Shaping a minibinder against a DUF995 protein

Our target is a DUF995 domain-containing protein from the Paracoccaceae, and the sequence here may be one domain of it.

The target sequence: MRALVALALLPGSALAETPLSAAEFEARSTGRTMTYARDGAVWGREQYLADRRVIWAFEGEACKYGAWQEPQPGLICFAYDDAPQDPSCWRFFDRSGKLFAQSEAAPEAGMLAVVEETPKGMVCGGLGA

We start from this helical minibinder of 66 residues: MEELIRAFYERYKGLNDSDFSNALYALIRKNPEEYERDPEFRALMERSPGHRAARERALRRARAAQ

Modelled complex:
Amino acid sequence: MRALVALALLPGSALAETPLSAAEFEARSTGRTMTYARDGAVWGREQYLADRRVIWAFEGEACKYGAWQEPQPGLICFAYDDAPQDPSCWRFFDRSGKLFAQSEAAPEAGMLAVVEETPKGMVCGGLGA
Amino acid sequence: MEELIRAFYERYKGLNDSDFSNALYALIRKNPEEYERDPEFRALMERSPGHRAARERALRRARAAQ
């Protein structure tokens, strides 16, 4: 058996999408609370604040606070206060106005889609939690 | 199969919750029969923050669709 053409094994490579830059992501997200779902199930919600700060909660869990940065072009990394030295990095894509997120660490998990956006702040567990 | 789960846990146990949850989803997608048959694999989901919530939501959605 012979490997005749290696390029024939990569038929979809011409469809590489360009992820949002930090400036594009900031403009798209700041001031909104976005609900992320995978395969039709809500995974969590994130409120995007000024100065690239965020409030995140997995569905059904307490809020945690953090911020994001762009350590490389098109890579948006979130560091939360409970694990500040272990950021979670993502690439964001705008597909006809709908926002999708792909994990850098585990792209095979499938993309999250933003299925709801609101200018309202998140409801976090009360101070008497 | 047990080695797969142990290697996963050792590799990812120190990650933030989001990356751990995503890695676990990817592992399940690649090994759906192993997930169904292995109680240690299912127990790994029970210990994973965020992933537990996503799994429970999927089950609720499936029941509601009946």

The site lies across several strands of the target, which present the aromatic W43, F58 and W90 alongside R38 and S88. Neighboring loops supply the acidic D39, E61 and D86, as well as A105 and A106, and a helix adds E108 and A109.

All the structures and binding effects that follow are computed, and it would take experiments to confirm them. We compare each candidate with the reference, meaning the best design so far. At first that is the starting design, which has no reliable predicted position on the target.

We begin with N22→I, in the binder's second helix, and it scores about level with the reference. The candidate does find a place on the target, with isoleucine resting against R38, W43, W90 and A109. That largely nonpolar surface seems able to hold a branched side chain, but the fit brings no clear gain, and we set it aside.

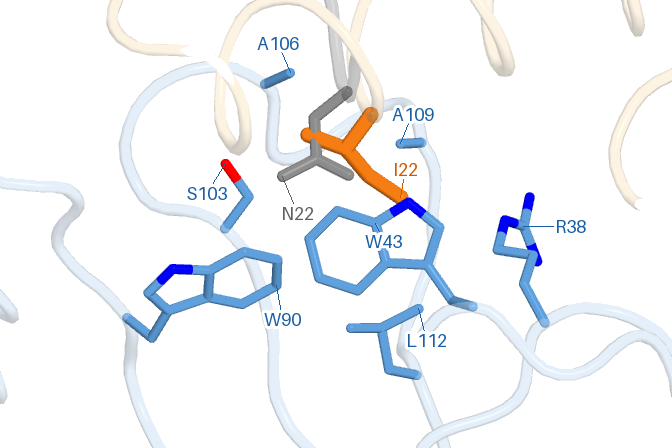
N22→I near target R38, W43, W90 and A109, with the old side chain in gray, the new one in orange and target residues in blue. Here and below, any dashes link polar atoms that lie close in one sampled model; the text counts only contacts that most of the models share.

At the same position, N22→R scores below the reference. Neither design docks reliably, so there are no contacts to compare. A long, positive side chain might be unwelcome near target R38, but that is only a guess.

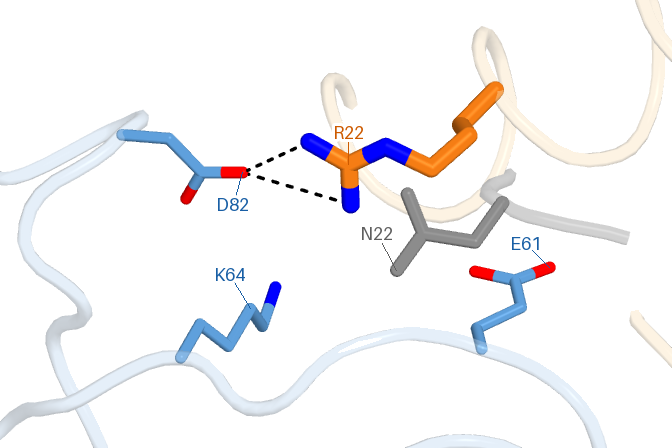
N22→R with target E61, K64 and D82, the old binder overlaid on the new pose.

With D19→L, about a turn earlier in that helix, predicted affinity falls. Trading a small acid for a larger hydrocarbon leaves the binder's placement uncertain, so contacts cannot tell us why.

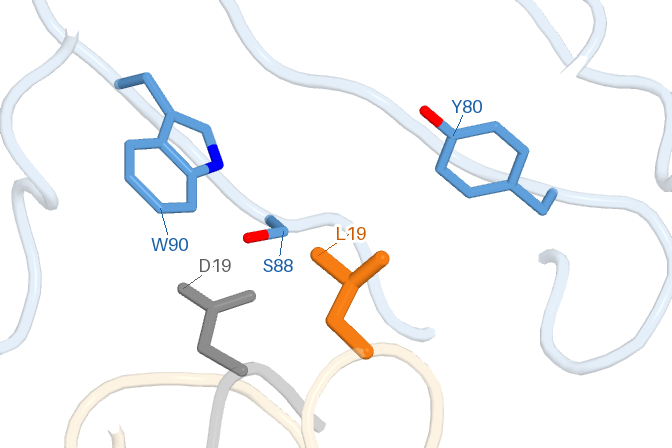
D19→L with target Y80, S88 and W90, the old binder overlaid on the new pose.

P49→H, in the binder's fifth helix, leaves the score essentially unchanged. The binder now takes up a defined position, with histidine against target F58. Rings can pair well, but this pairing earns no clear advantage, and the starting design remains our reference.

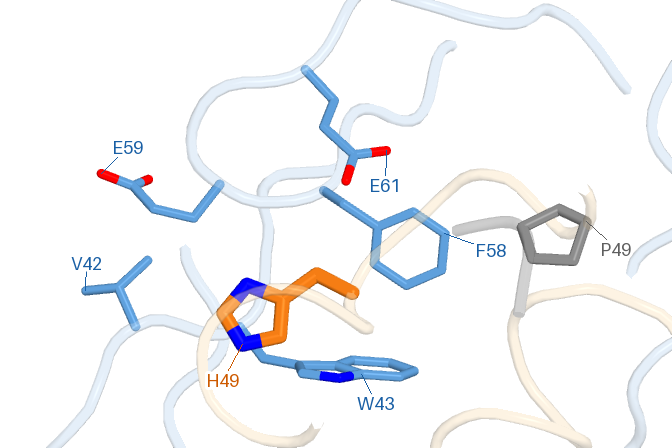
P49→H beside target W43, F58, E59 and E61.

Now consider N22→T, which scores above the reference. The binder settles onto the target, with threonine lying against R38 and hydrogen bonding to it. Threonine is branched like isoleucine, but smaller, and it carries a hydroxyl. That combination of compact shape and polar group may suit the arginine better than asparagine, isoleucine or arginine does. We carry T22 forward.

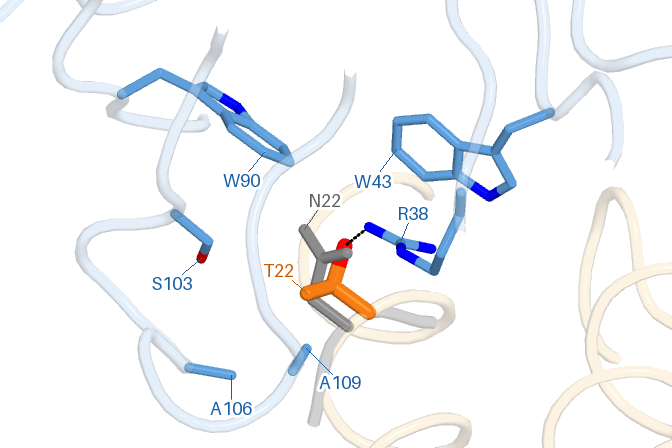
N22→T among target R38, W43, W90 and A109.

N16→V, in the loop leading into the second helix, is far inferior by the score. In the reference, the asparagine lies against target D86 and S88, and its side chain hydrogen bonds to the backbone of target D86 and P87. Valine has no polar group to do that job, and the predicted docking becomes unreliable. The amide appears to anchor the binder to this target loop.

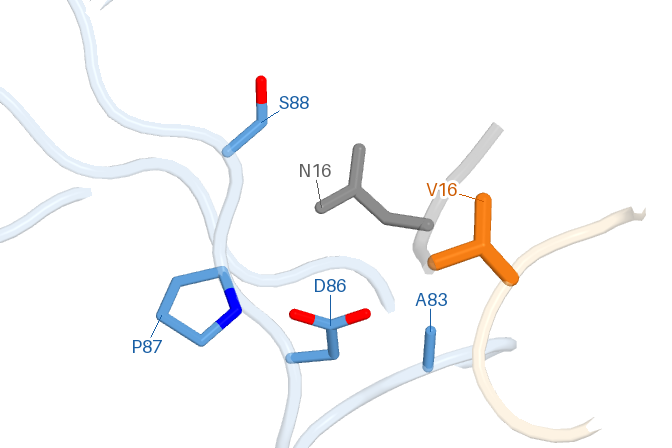
N16→V overlaid on the earlier pose, beside target D86, P87 and S88.

For L15→E + D17→L + Y25→M, predicted affinity falls sharply. Binder L15 had only grazed target D86, while binder D17 met F58 and formed a salt bridge with K64, despite the like charge of D82 nearby. Binder Y25 lay against R38 and A109 and hydrogen bonded to D39. The candidate has no dependable placement. It puts an acid near an acid and removes useful polar groups, but we cannot assign the loss to one mutation.

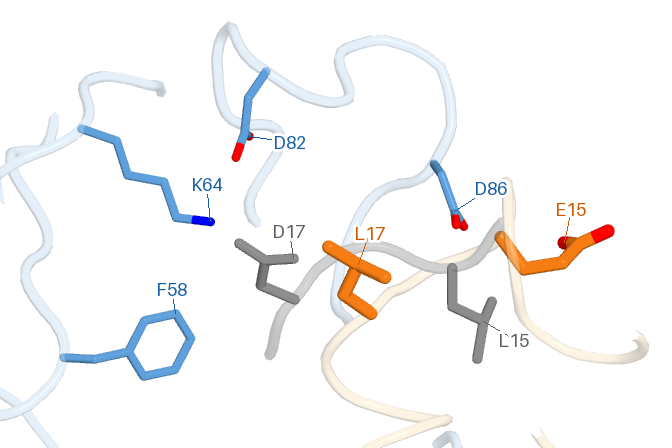
L15→E and D17→L overlaid on the earlier pose, with target F58, K64, D82 and D86.

The loop mutation G14→N scores about the same as the reference. Glycine and asparagine alike only brush target D86, which suggests that this position sits at the fringe of the interface. We keep the glycine.

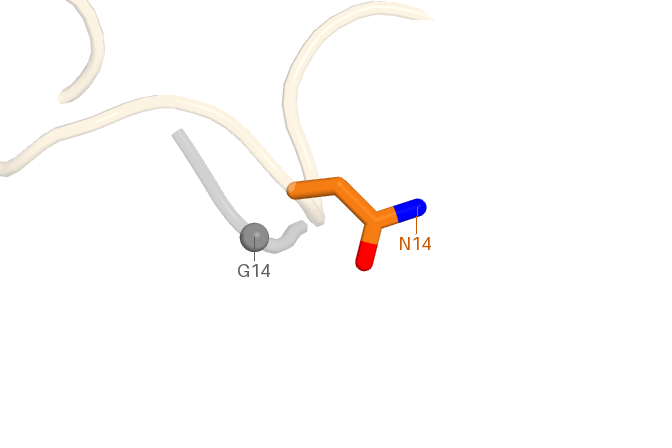
G14→N, with no target residue close enough to be drawn.

With D17→P, near the start of the second helix, predicted affinity holds steady. Proline gives up the salt bridge to target K64 and the contact with F58, but also removes the negative charge near D82. Elsewhere, binder Y25 reaches target W43 and binder R61 hydrogen bonds to the backbone of D39, while binder S18 and S21 lose touch with W43. These changes may offset one another. The salt bridge looks dispensable, though the reference keeps D17.

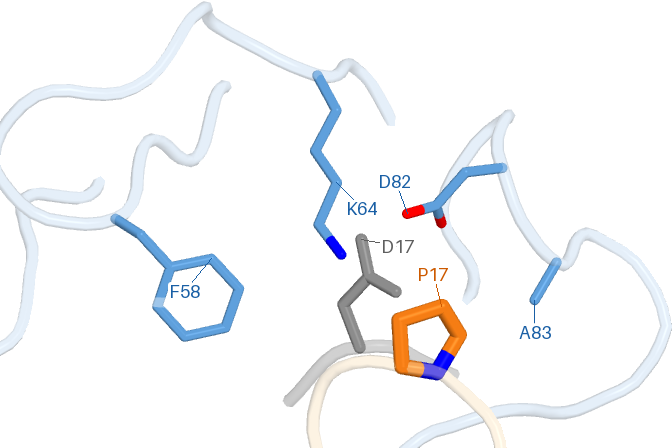
D17→P near target F58, K64, D82 and A83.

S18→T + D19→H + P49→Y scores far below the reference. Binder S18 had rested on target W43, and binder P49 on F58, while binder D19 hydrogen bonded to S88 and touched A105. All the replacements are larger, and the binder no longer docks convincingly. Crowding is plausible, though we cannot say at which position.

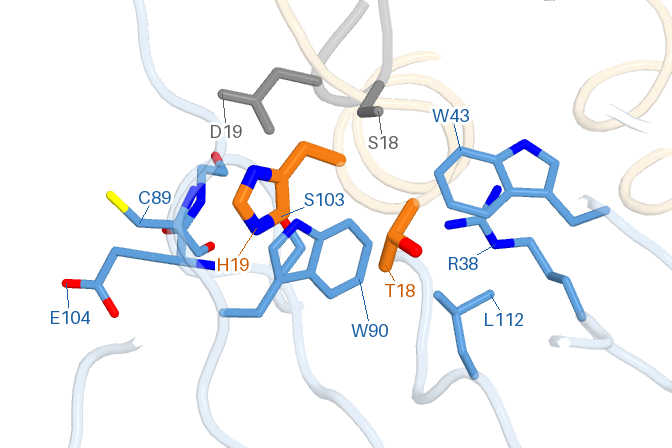
S18→T and D19→H overlaid on the earlier pose, near target W43, W90, S103 and A105.

We return to D19→L, now with T22 present, and it is inferior by a wide margin in the score. This time we can see what is given up: the aspartate's hydrogen bond to target S88, and its fit against S88 and A105. Leucine cannot make that bond, and the pose becomes uncertain. Its setbacks in both backgrounds suggest that a bulky, nonpolar group does not suit this spot.

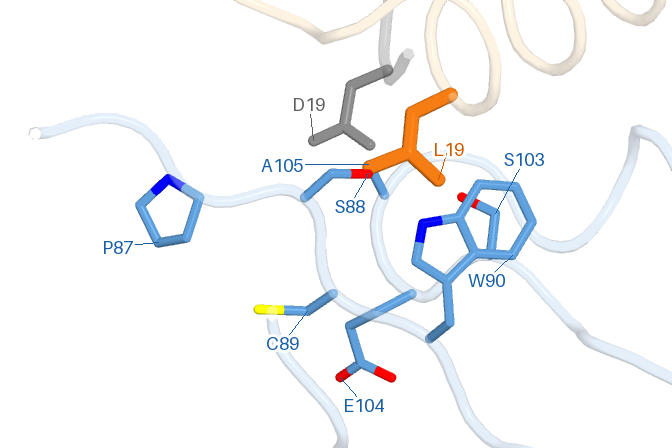
D19→L overlaid on the earlier pose, near target S88, W90 and A105.

With A26→G + E36→A + E40→L, predicted affinity rises. Binder A26, in the second helix, lay against target E108 and A109, whereas glycine just skims A109. Positions 36 and 40, in the third and fourth helices, make no lasting target contact before or after.

The whole pose shifts. Binder Y12 gains a hydrogen bond to target E108, and binder Y25 and R57 come against target W43 and F58, respectively. Binder N16 loses its own backbone's bond to D86 and its packing with S88, and binder D17 leaves F58. Removing a methyl group may let the helix reseat, and removing negative charge may help against an acidic target, but no mutation is tested alone. All three enter the reference.

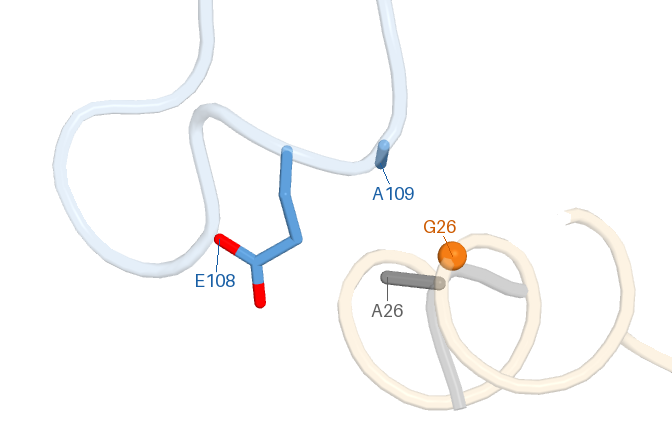
A26→G facing target E108 and A109.

In the fifth helix, R61→V is superior by the score. The binder's arginine had hydrogen bonded to the backbone of target V42 and lain against W43 and E59. Valine keeps just the W43 contact. Meanwhile, binder S18 meets target F58, binder S21 meets W43, and binder T22 again hydrogen bonds to R38. A compact hydrophobic group suits a tryptophan ring, and it may let the rest of the interface sit better. V61 stays.

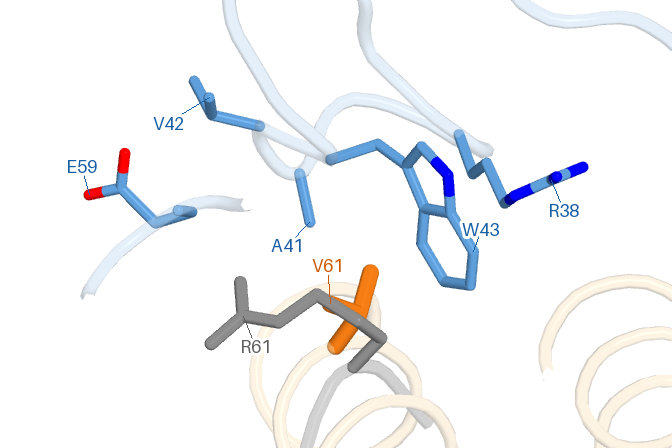
R61→V near target A41, V42, W43 and E59.

Next comes D19→S, and it scores far above the reference. Serine keeps the hydrogen bond to target S88 while dropping aspartate's close packing with S88 and A105, and binder Y25 now also leans on target D39. The likely benefit is making the same link with less bulk and no charge to strip of water. That would also fit the result for leucine, which is neutral but large and unable to hydrogen bond. This candidate becomes the reference.

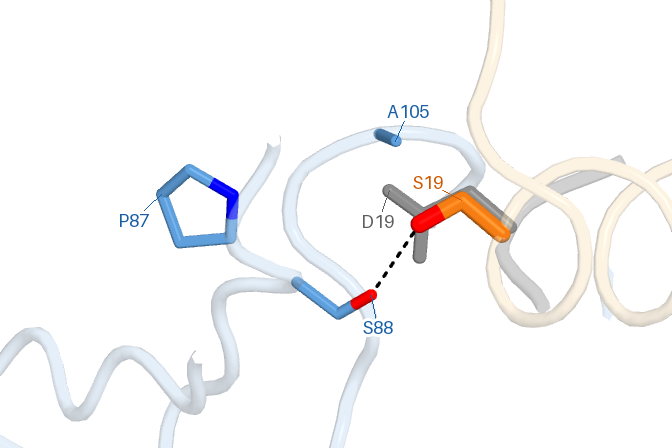
D19→S beside target P87, S88 and A105.

R57→K, in the fifth helix, lowers predicted affinity. The arginine lies against target W43 and F58 and forms a salt bridge with target E61. Lysine keeps the bridge and the F58 contact but loses W43, and binder S19 loses its bond to S88. Charge alone seems insufficient here; arginine's flat guanidinium group may be the better partner for the aromatic surface.

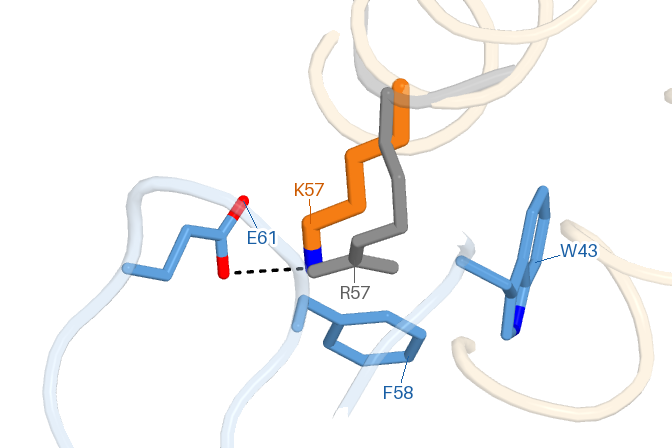
R57→K with target W43, F58 and E61.

Back in the loop, L15→F is on a par with the reference by the score. Leucine and phenylalanine both rest against target A105, so the larger ring finds no new partner. The bond from binder S19 to target S88 disappears here too, which warns us against explaining a decline by that loss alone. We retain leucine.

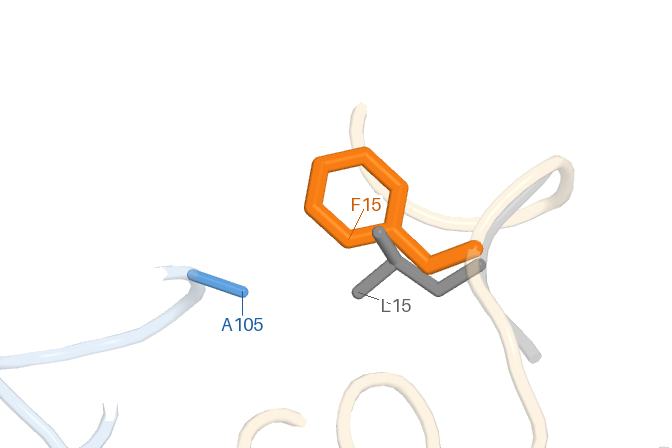
L15→F next to target A105.

For Y25→D, in the second helix, the score lands far below that of the reference. Tyrosine spreads across target R38, D39 and W43 and hydrogen bonds to D39. Aspartate still touches W43 and forms a salt bridge with R38, but lets go of D39. Elsewhere, binder R11 pairs with target E108, binder R29 meets R38, and binder T22 moves from R38 to W90, while the S19 bond to S88 is lost. The new salt bridges apparently cannot replace a broad ring whose hydroxyl suits the target's aspartate.

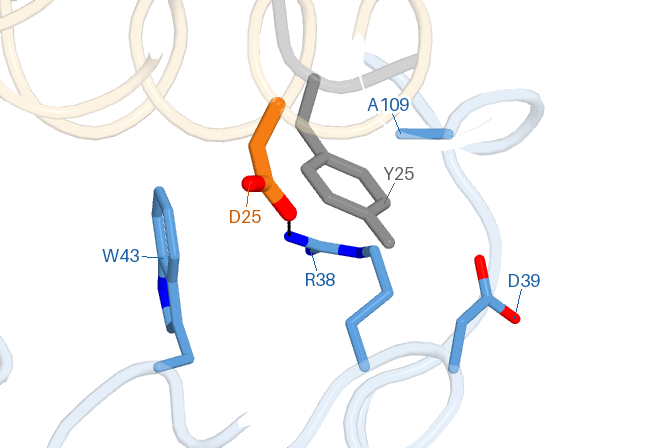
Y25→D among target R38, D39, W43 and A109.

A23→L, also in that helix, brings a steep fall in predicted affinity. Alanine only just reaches target A106, and leucine presses against it. With that added contact, binder S19 loses its bond to S88 and binder Y25 no longer leans on D39. The larger side chain probably props the helix away from its preferred seat.

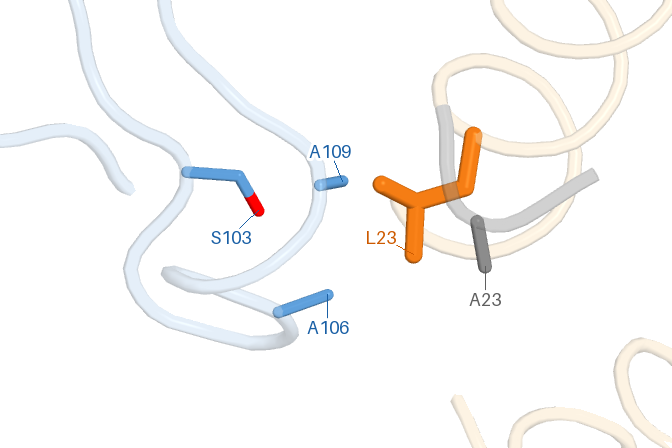
A23→L facing target S103, A106 and A109.

The combination N16→F + S19→T + S21→F is greatly inferior by the score. Binder N16 had hydrogen bonded to target S88 and the backbone of D86, binder S19 to S88, and binder S21 had touched W43. Now no trustworthy pose emerges. Losing the amide echoes what we saw with valine at position 16, but added bulk at any of these positions could contribute.

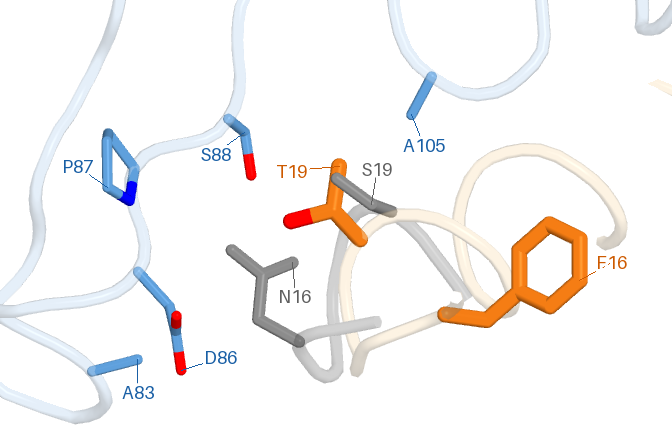
N16→F and S19→T overlaid on the earlier pose, beside target D86, P87, S88 and A105.

The best design overall therefore carries D19→S + N22→T + A26→G + E36→A + E40→L + R61→V. It scores far above the starting design, and its interface is predicted with confidence.

Here is its sequence: MEELIRAFYERYKGLNDSSFSTALYGLIRKNPEEYARDPLFRALMERSPGHRAARERALRVARAAQ

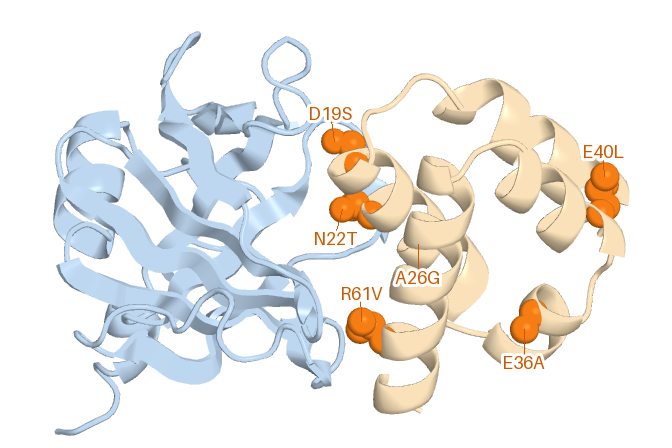
The final complex, with the target in pale blue, the binder in pale orange and side chains that differ from the start as orange spheres.

So what does this target want? Along the binder's second helix and the loop before it, the predictions favor compact, neutral hydrogen bonders: N16 for target S88 and the D86 backbone, S19 for S88, and T22 for R38. They favor a tyrosine at position 25, spanning target R38, D39 and W43, and a small side chain at 23. Glycine at 26 belongs to the preferred design, though its support is shared with A36 and L40.

In the fifth helix, the predictions favor a small hydrophobic V61 against target A41 and W43, and an arginine at 57 that meets both the aromatic rings and target E61. Binder L15 contacts target A105, where phenylalanine does about as well. The modelled interface also includes binder S21 on W43, Y12 bonded to E108, R29 and A65 at D39, and R60 reaching the E59 backbone and E61, although none of these is tested by a mutation of its own.

The predictions argue against nonpolar replacements at binder positions 16 and 19, bulk at 23, arginine at 22, lysine at 57, and an acid in place of Y25. Above all, they favor side chains that appear to let the helices sit well on the target, even when that means giving up a contact.